# Side-chain choices in a minibinder for GrdX

The target is the GrdX protein from Desulfovibrio.

Target sequence: MAGRAILITNNPSFPSRVPAGVDVLLLDGGARDALTMARDRVHQGWRLANHPLYGNFRPHQQPYRSLLLLPPSPSGTVDSDSLHFLEEALQLYQSPAAKVRQSLPGDLPEAMRRDCALLDCELLKATLESLH

Starting minibinder sequence: QSLAAFVAEKGELSLDVVVEYSVENFKEVNKYLGGKLSVDDFEERQRARLRASPELRAALAAGDVDAASDVADNVSVLITAELLRESQ

The two are predicted to dock like this:
Amino acid sequence: MAGRAILITNNPSFPSRVPAGVDVLLLDGGARDALTMARDRVHQGWRLANHPLYGNFRPHQQPYRSLLLLPPSPSGTVDSDSLHFLEEALQLYQSPAAKVRQSLPGDLPEAMRRDCALLDCELLKATLESLH
Amino acid sequence: QSLAAFVAEKGELSLDVVVEYSVENFKEVNKYLGGKLSVDDFEERQRARLRASPELRAALAAGDVDAASDVADNVSVLITAELLRESQ
């Protein structure tokens, strides 16, 4: 892999937890924002390395989403599987139920926010380690 | 799998069915965690918390599958985080 992977995340625990070779794009916002930024990168030829709905959490359960993207292939073609998975996840986050019940990090008590951030990091750990 | 699907399959909405639903979802989460957390410990904690929950009791009495799912899902996240912290 000639380029570096990028982790697009709203989880502030990640910058200190990623291995060498992974850049972190930490955003200030909700899980839907991370999914949208990942989709935009896939349109630029980047490819997903993890499923956007990892952990089976609904929007109201987990305020954090972390998307690991691999740099474009030399051909620069859009990866249809990555796009499909991201569009499917965005449909979930844009549903009427999600708009009413979507959890943001700022909506949680501090202890719960830290727990959700820890869980998110642990769910991604194997995927990040597989990059070596 | 949703709680509604579990209820349809089991033919009832009860504490036991809700705990079973939670445990099956936890097994999927645990795969992402490398299988390192105890499923039995999760089940024990989940059952204890849900048995003591006035919100779940009300949802079960009303037959309100969505409300029961919300309570169970929220408790599951908290217990999973507890187990993760204890594992470190």

Every structure and binding outcome described here was predicted by computer rather than measured.

1. The mutation Val77→Phe, in helix 5 of the binder, was predicted to strengthen binding, and this variant became the current lead. Valine had rested against only the target's Phe57. The phenylalanine ring kept that contact and also reached the target's Gln61, Gln62, Cys116 and Leu119. A large nonpolar ring spanning a loop and a helix of GrdX probably explains the gain, which came despite a lost salt bridge between binder Asp70 and target Arg101.

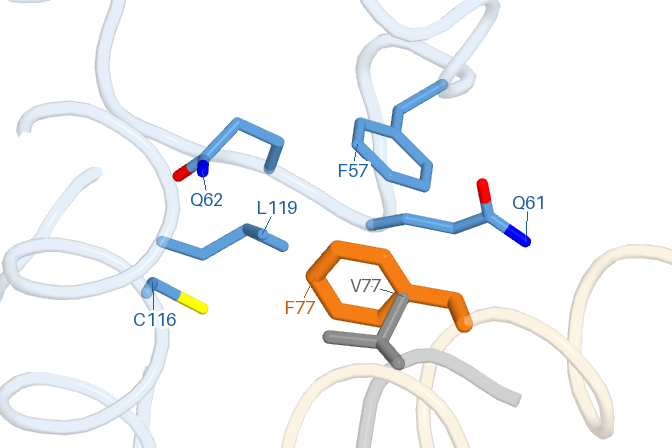
Val77→Phe, with the old side chain in gray, the new one in orange, and target residues Phe57, Gln61, Gln62, Cys116 and Leu119 in blue. Each close-up shows one of several predicted models, with close polar atoms joined by dashes; the discussion ignores those that don't recur across predictions.

2. One helical turn away, Asn74→Thr came out far behind the current lead in the prediction and was dropped. Asparagine had formed hydrogen bonds with the target's His60 and Gln61, whereas threonine only grazed them. Threonine is polar too, but its hydroxyl sits close to the backbone and may have lacked the reach to engage these loop residues.

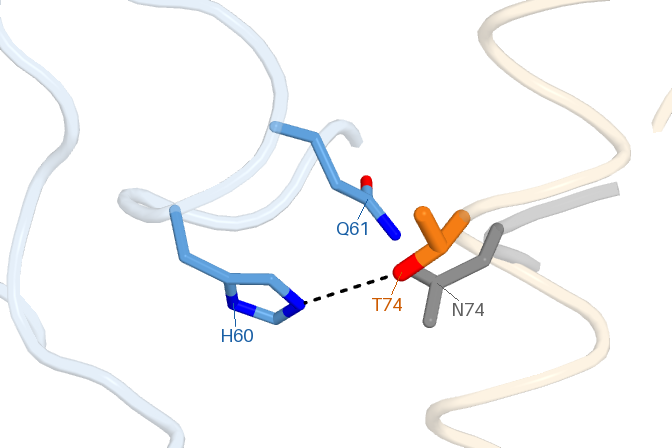
Asn74→Thr beside the target's His60 and Gln61.

3. At the same position, Asn74→Asp was predicted to boost binding and was carried forward. Aspartate is close to asparagine in size and shape, and it preserved the hydrogen bonds to target His60 and Gln61. Its negative charge plausibly suits a loop that also carries Arg58. Elsewhere, binder Ser69 gained a backbone hydrogen bond with that target arginine, and binder Leu78 settled against target Met112.

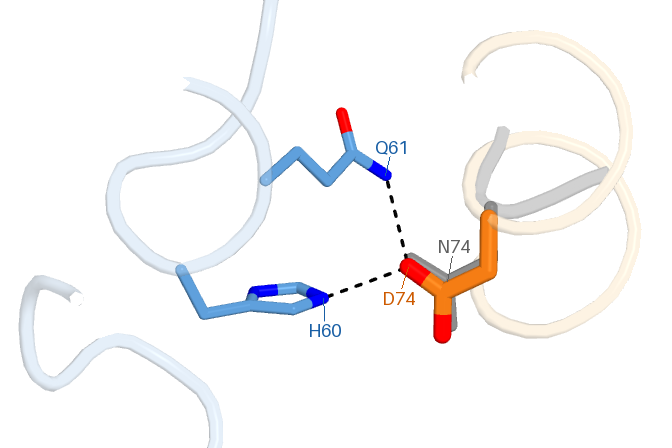
Asn74→Asp, shown with His60 and Gln61 of the target.

4. This step combined Leu33→Ile in helix 2 with Asp70→Asn and Arg85→Lys in helix 5. Together they were predicted to weaken binding greatly, and none was kept. Isoleucine retained leucine's contacts with target Glu122 and Leu123 but lost Leu119. Asp70's salt bridges to target Arg58 and Lys99 gave way to a hydrogen bond with Arg58, while Lys85 still paired with target Asp115. The lost charge and the reduced packing are both reasonable suspects, but their effects cannot be separated.

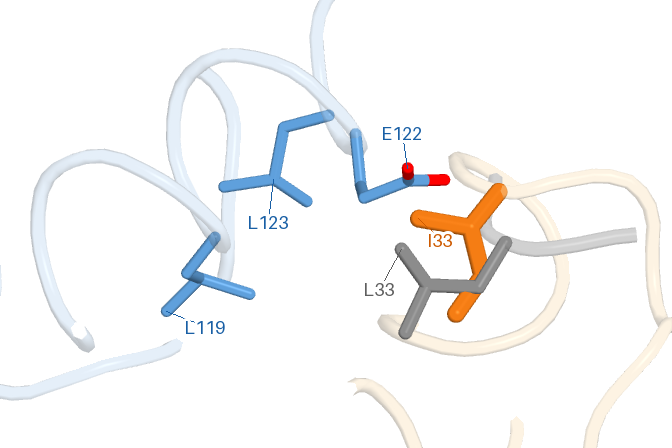
Leu33→Ile with target residues Leu119, Glu122 and Leu123.

5. Tyr32→Phe in helix 2, made together with Asp70→Ser and Asp74→Ser, was predicted to diminish binding sharply, so the current lead stood. Tyrosine had lain against target Leu123, which phenylalanine only brushed. Ser70 could not replace the salt bridges to target Arg58 and Lys99, and Ser74 bonded to target His60 but no longer to Gln61. Removing acidic groups that faced a positively charged region may have been costly, although the change at position 32 could have contributed.

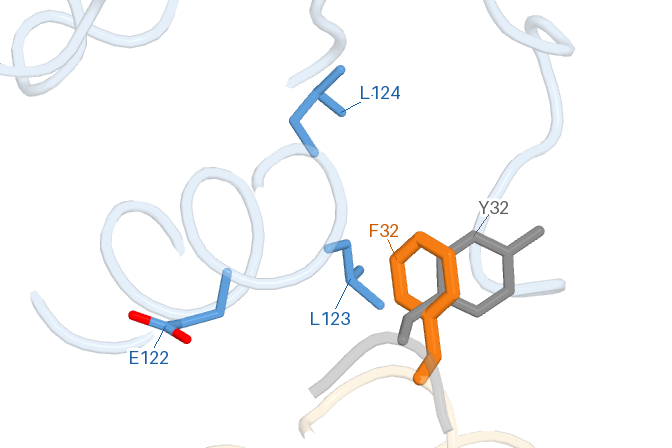
Tyr32→Phe near the target's Glu122, Leu123 and Leu124.

6. With Phe77→His, the design fell far behind in the prediction, and phenylalanine stayed. Histidine still met the target's Phe57 and Gln61, and even formed a hydrogen bond to the Gln61 backbone, but it gave up Gln62, Cys116 and Leu119. Binder Val29 also lost contact with target Phe57. The new hydrogen bond apparently could not repay the packing lost with a smaller, more polar ring.

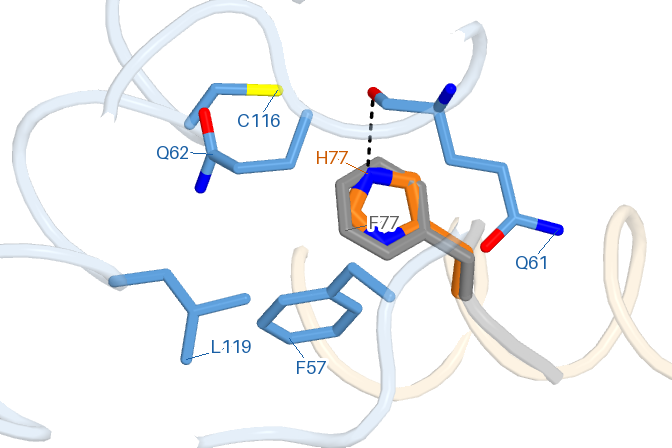
Phe77→His among target residues Phe57, Gln61, Gln62, Cys116 and Leu119.

7. Farther along helix 5, Ala81→Leu came out ahead in the prediction and joined the current lead. Alanine's methyl group had scarcely reached target Asp115. Leucine extended to Met112, Asp115, Cys116 and Leu119, along one face of a target helix. It probably helped by burying more surface next to the patch already covered by the binder's Phe77, even though binder Leu78 lost its own contact with Met112.

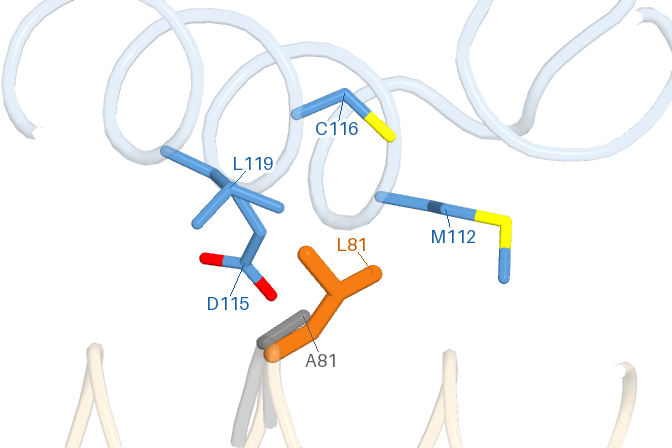
Ala81→Leu with the target's Met112, Asp115, Cys116 and Leu119.

8. In helix 2, Val29→Phe was predicted to weaken binding and was set aside. Valine had sat against target Gly55, while the ring instead touched Phe57, Leu119 and Leu123. At the same time, binder Leu33 lost its contact with Leu123, and binder Thr80 its contact with Leu119. The bulky ring may simply have displaced neighbors that were already covering this surface.

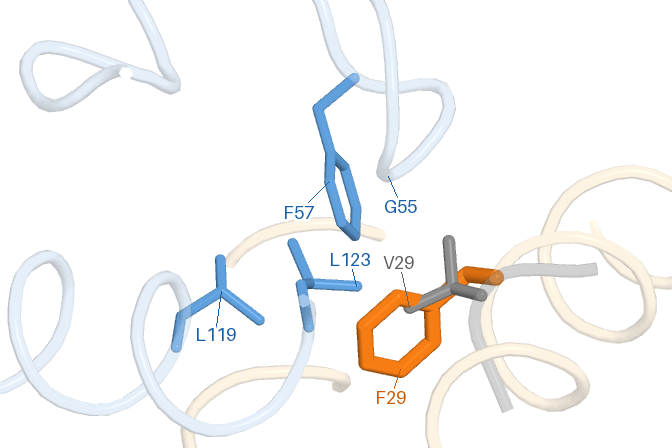
Val29→Phe alongside target residues Gly55, Phe57, Leu119 and Leu123.

9. Thr80→Ser, in helix 5, left predicted binding about the same, and the current lead kept its threonine. That residue had leaned on target Leu119, whereas serine, a methyl group smaller, made no lasting contact with GrdX. The contact seems to have mattered little, perhaps because the binder's Phe77 and Leu81 also covered Leu119.

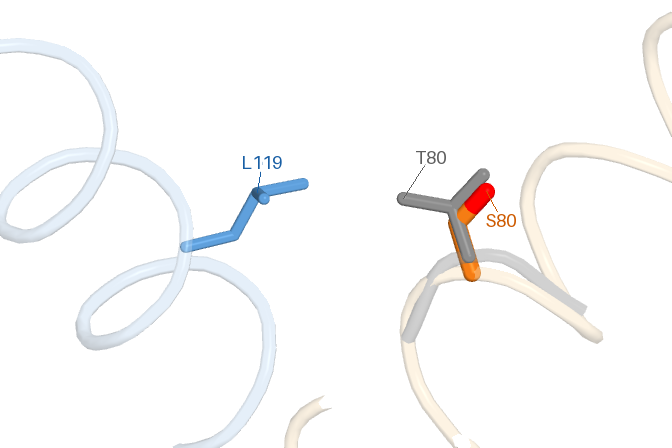
Thr80→Ser next to the target's Leu119.

10. Near the end of helix 5, Arg85→Ser came out roughly level in the prediction and was not adopted. Arginine's salt bridge with target Asp115 disappeared, leaving serine with only a glancing contact. Salt bridges exposed to water often contribute little overall, since both partners are well solvated when apart, and that may have been the case here.

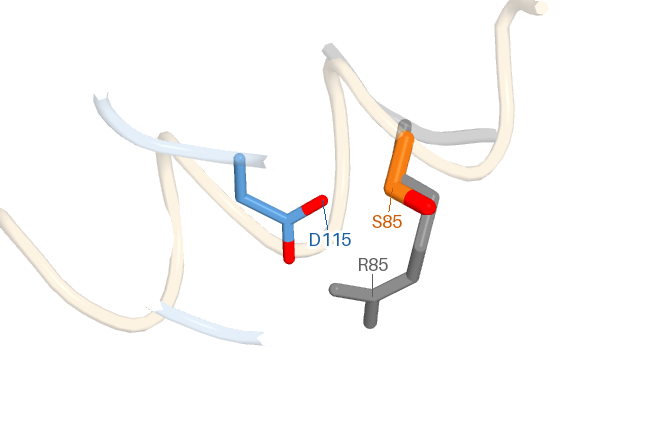
Arg85→Ser with Asp115 of the target.

11. Tyr32→Leu in helix 2, Ser53→Asn in a loop and Leu84→Ile in helix 5 were jointly predicted to boost binding, and all three entered the current lead. Leu32 held on to target Leu123 but gave up tyrosine's contact with Tyr54. Ile84 kept target Leu119 and Glu122 while losing Leu118, and binder position 53 had no consistent target contact before or after. Although binder Arg85 gained packing against target Asp115, the contacts offer no clear explanation, and no single mutation can be credited.

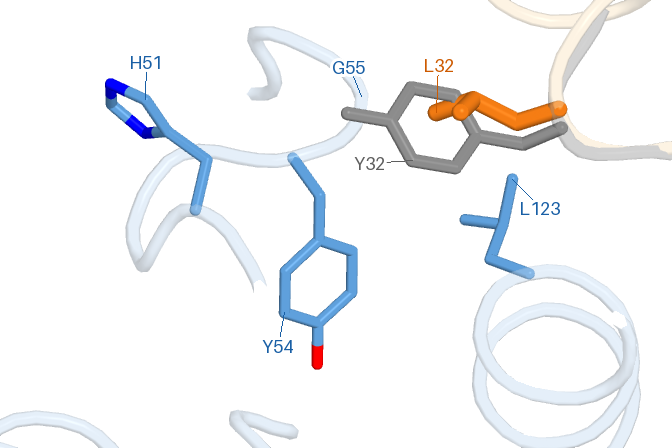
Tyr32→Leu with target residues His51, Tyr54, Gly55 and Leu123.

12. Predicted binding was essentially unchanged by Ile84→Arg, so isoleucine remained. Arginine lay along the target's Leu119 and Glu122 as isoleucine had, reached Leu118, and added salt bridges to Asp115 and Glu122. Meanwhile, binder Arg85 and Gln88 lost their packing against Asp115 and Leu118, respectively. Those losses, along with the cost of pulling charges away from water, may have canceled the benefit.

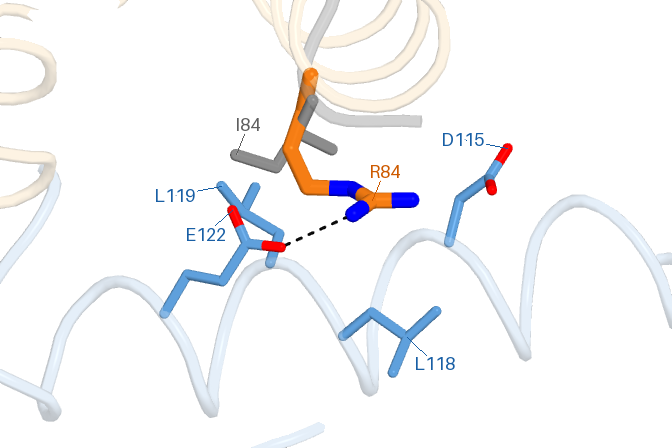
Ile84→Arg beside the target's Asp115, Leu118, Leu119 and Glu122.

13. Phe77→Pro was predicted to diminish binding severely and was discarded. Proline touched target Phe57 and Gln61 but fell short of Gln62, Cys116 and Leu119, and the binder's Val29, Ser69 and Asp73 lost contacts as well. Besides being much smaller than phenylalanine, proline lacks the backbone hydrogen that a helix uses for bonding, so it may also have disturbed helix 5.

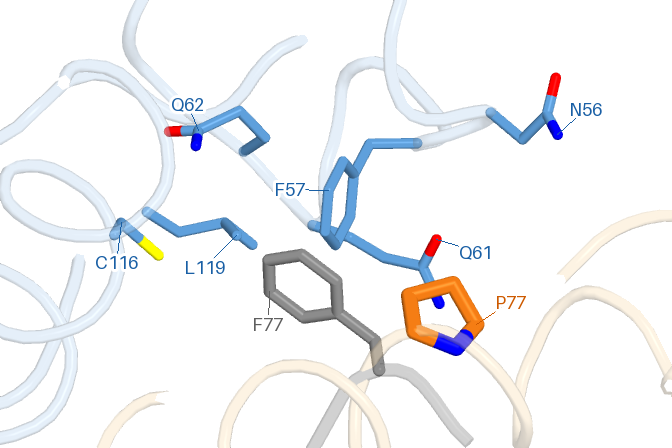
Phe77→Pro with target residues Asn56, Phe57, Gln61, Gln62, Cys116 and Leu119.

14. The Phe77→Ile variant came out far behind in the prediction, leaving the current lead in place. Where phenylalanine had bridged the target's loop and helix, the isoleucine variant could not be placed reliably on GrdX, so there were no new contacts to interpret. Read alongside the starting valine, this suggests that being nonpolar is not enough here, and that the size and flat shape of the ring matter.

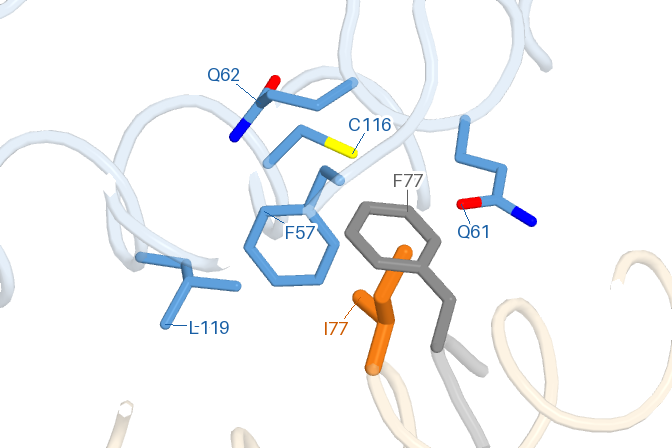
Phe77→Ile, shown with the target's Phe57, Gln61, Gln62, Cys116 and Leu119.

15. Made together in helix 5, Asp70→Pro, Asp73→Gly and Phe77→Asn were predicted to weaken binding drastically and were not retained. In the current lead, both aspartates formed salt bridges with target Arg58, and Asp73 also had a backbone hydrogen bond with target Gln61. The variant gave no trustworthy bound arrangement. It removed those charges and the ring while adding residues that tend to destabilize helices, so any of the mutations could have been responsible.

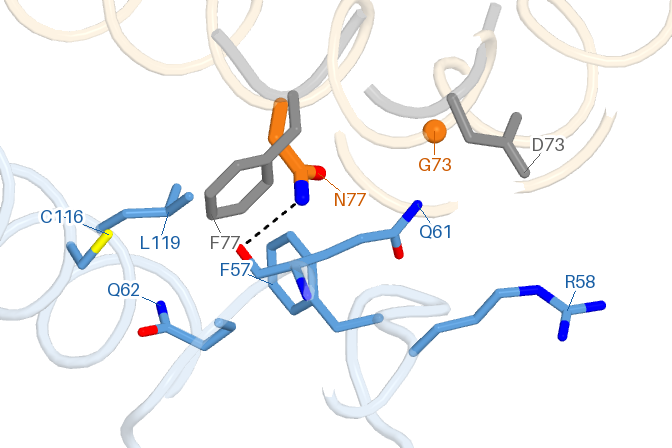
Phe77→Asn and Asp73→Gly with target residues Phe57, Arg58, Gln61, Gln62, Cys116 and Leu119.

16. Back in helix 2, Val29→Leu made no appreciable difference to predicted binding, and valine was kept. Valine had contacted the target's Gly55 and Phe57, and leucine retained Phe57 while trading Gly55 for Leu123. Given the earlier result with phenylalanine, this position seems to tolerate a modest increase in size without rewarding it.

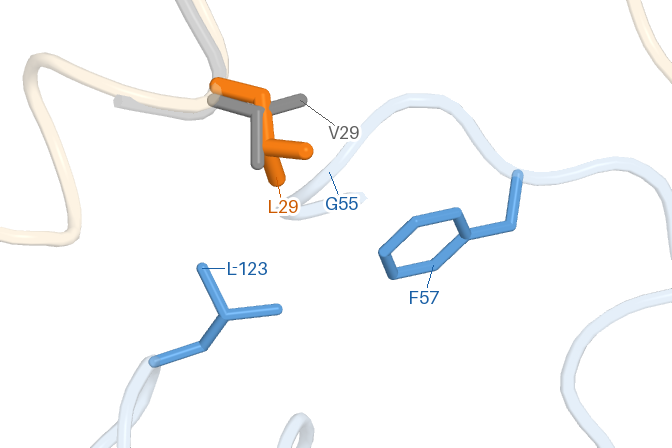
Val29→Leu near the target's Gly55, Phe57 and Leu123.

The best design overall was the one from step 11, which came out far ahead of the starting binder in the prediction and had a confidently modelled interface. It carried Tyr32→Leu, Ser53→Asn, Asn74→Asp, Val77→Phe, Ala81→Leu and Leu84→Ile.

Final sequence: QSLAAFVAEKGELSLDVVVEYSVENFKEVNKLLGGKLSVDDFEERQRARLRANPELRAALAAGDVDAASDVADDVSFLITLELIRESQ

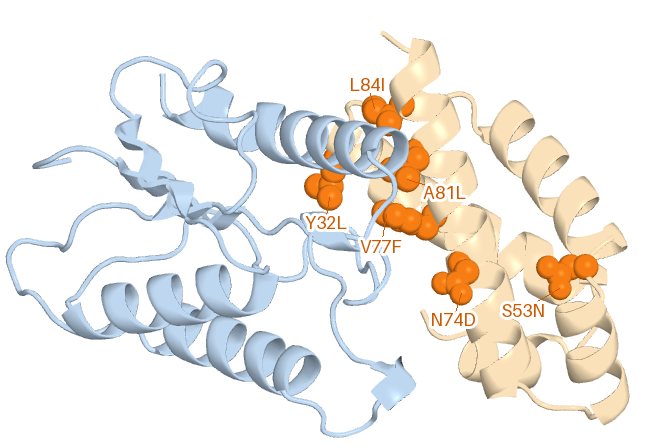
The whole final complex, with the target in pale blue, the binder in pale orange and the side chains that differ from the start as orange spheres.

For GrdX, the predictions favor a binder with a nonpolar center on helix 5. Phenylalanine at position 77 links the target's loop around Phe57 and Gln61 to its helix at Cys116 and Leu119, and leucine at 81 extends that coverage. Beside this center they favor acidic side chains. Aspartate at 74 bonds to target His60 and Gln61, while aspartates at 70 and 73 pair with target Arg58, though those two were only changed in combination with other mutations.

Around the edge, the favored design uses medium-sized aliphatic residues at binder positions 29, 32, 33 and 84 to cover the target's Gly55, Phe57, Leu119, Glu122 and Leu123. There is some freedom here: leucine at 29, serine at 80 or 85, and arginine at 84 each left predicted binding about the same.

The predictions argue against smaller, polar or helix-breaking replacements for the binder's Phe77, against threonine at 74 and against a bulky ring at 29. More tentatively, they also advise against removing the negative charges that face the target's Arg58.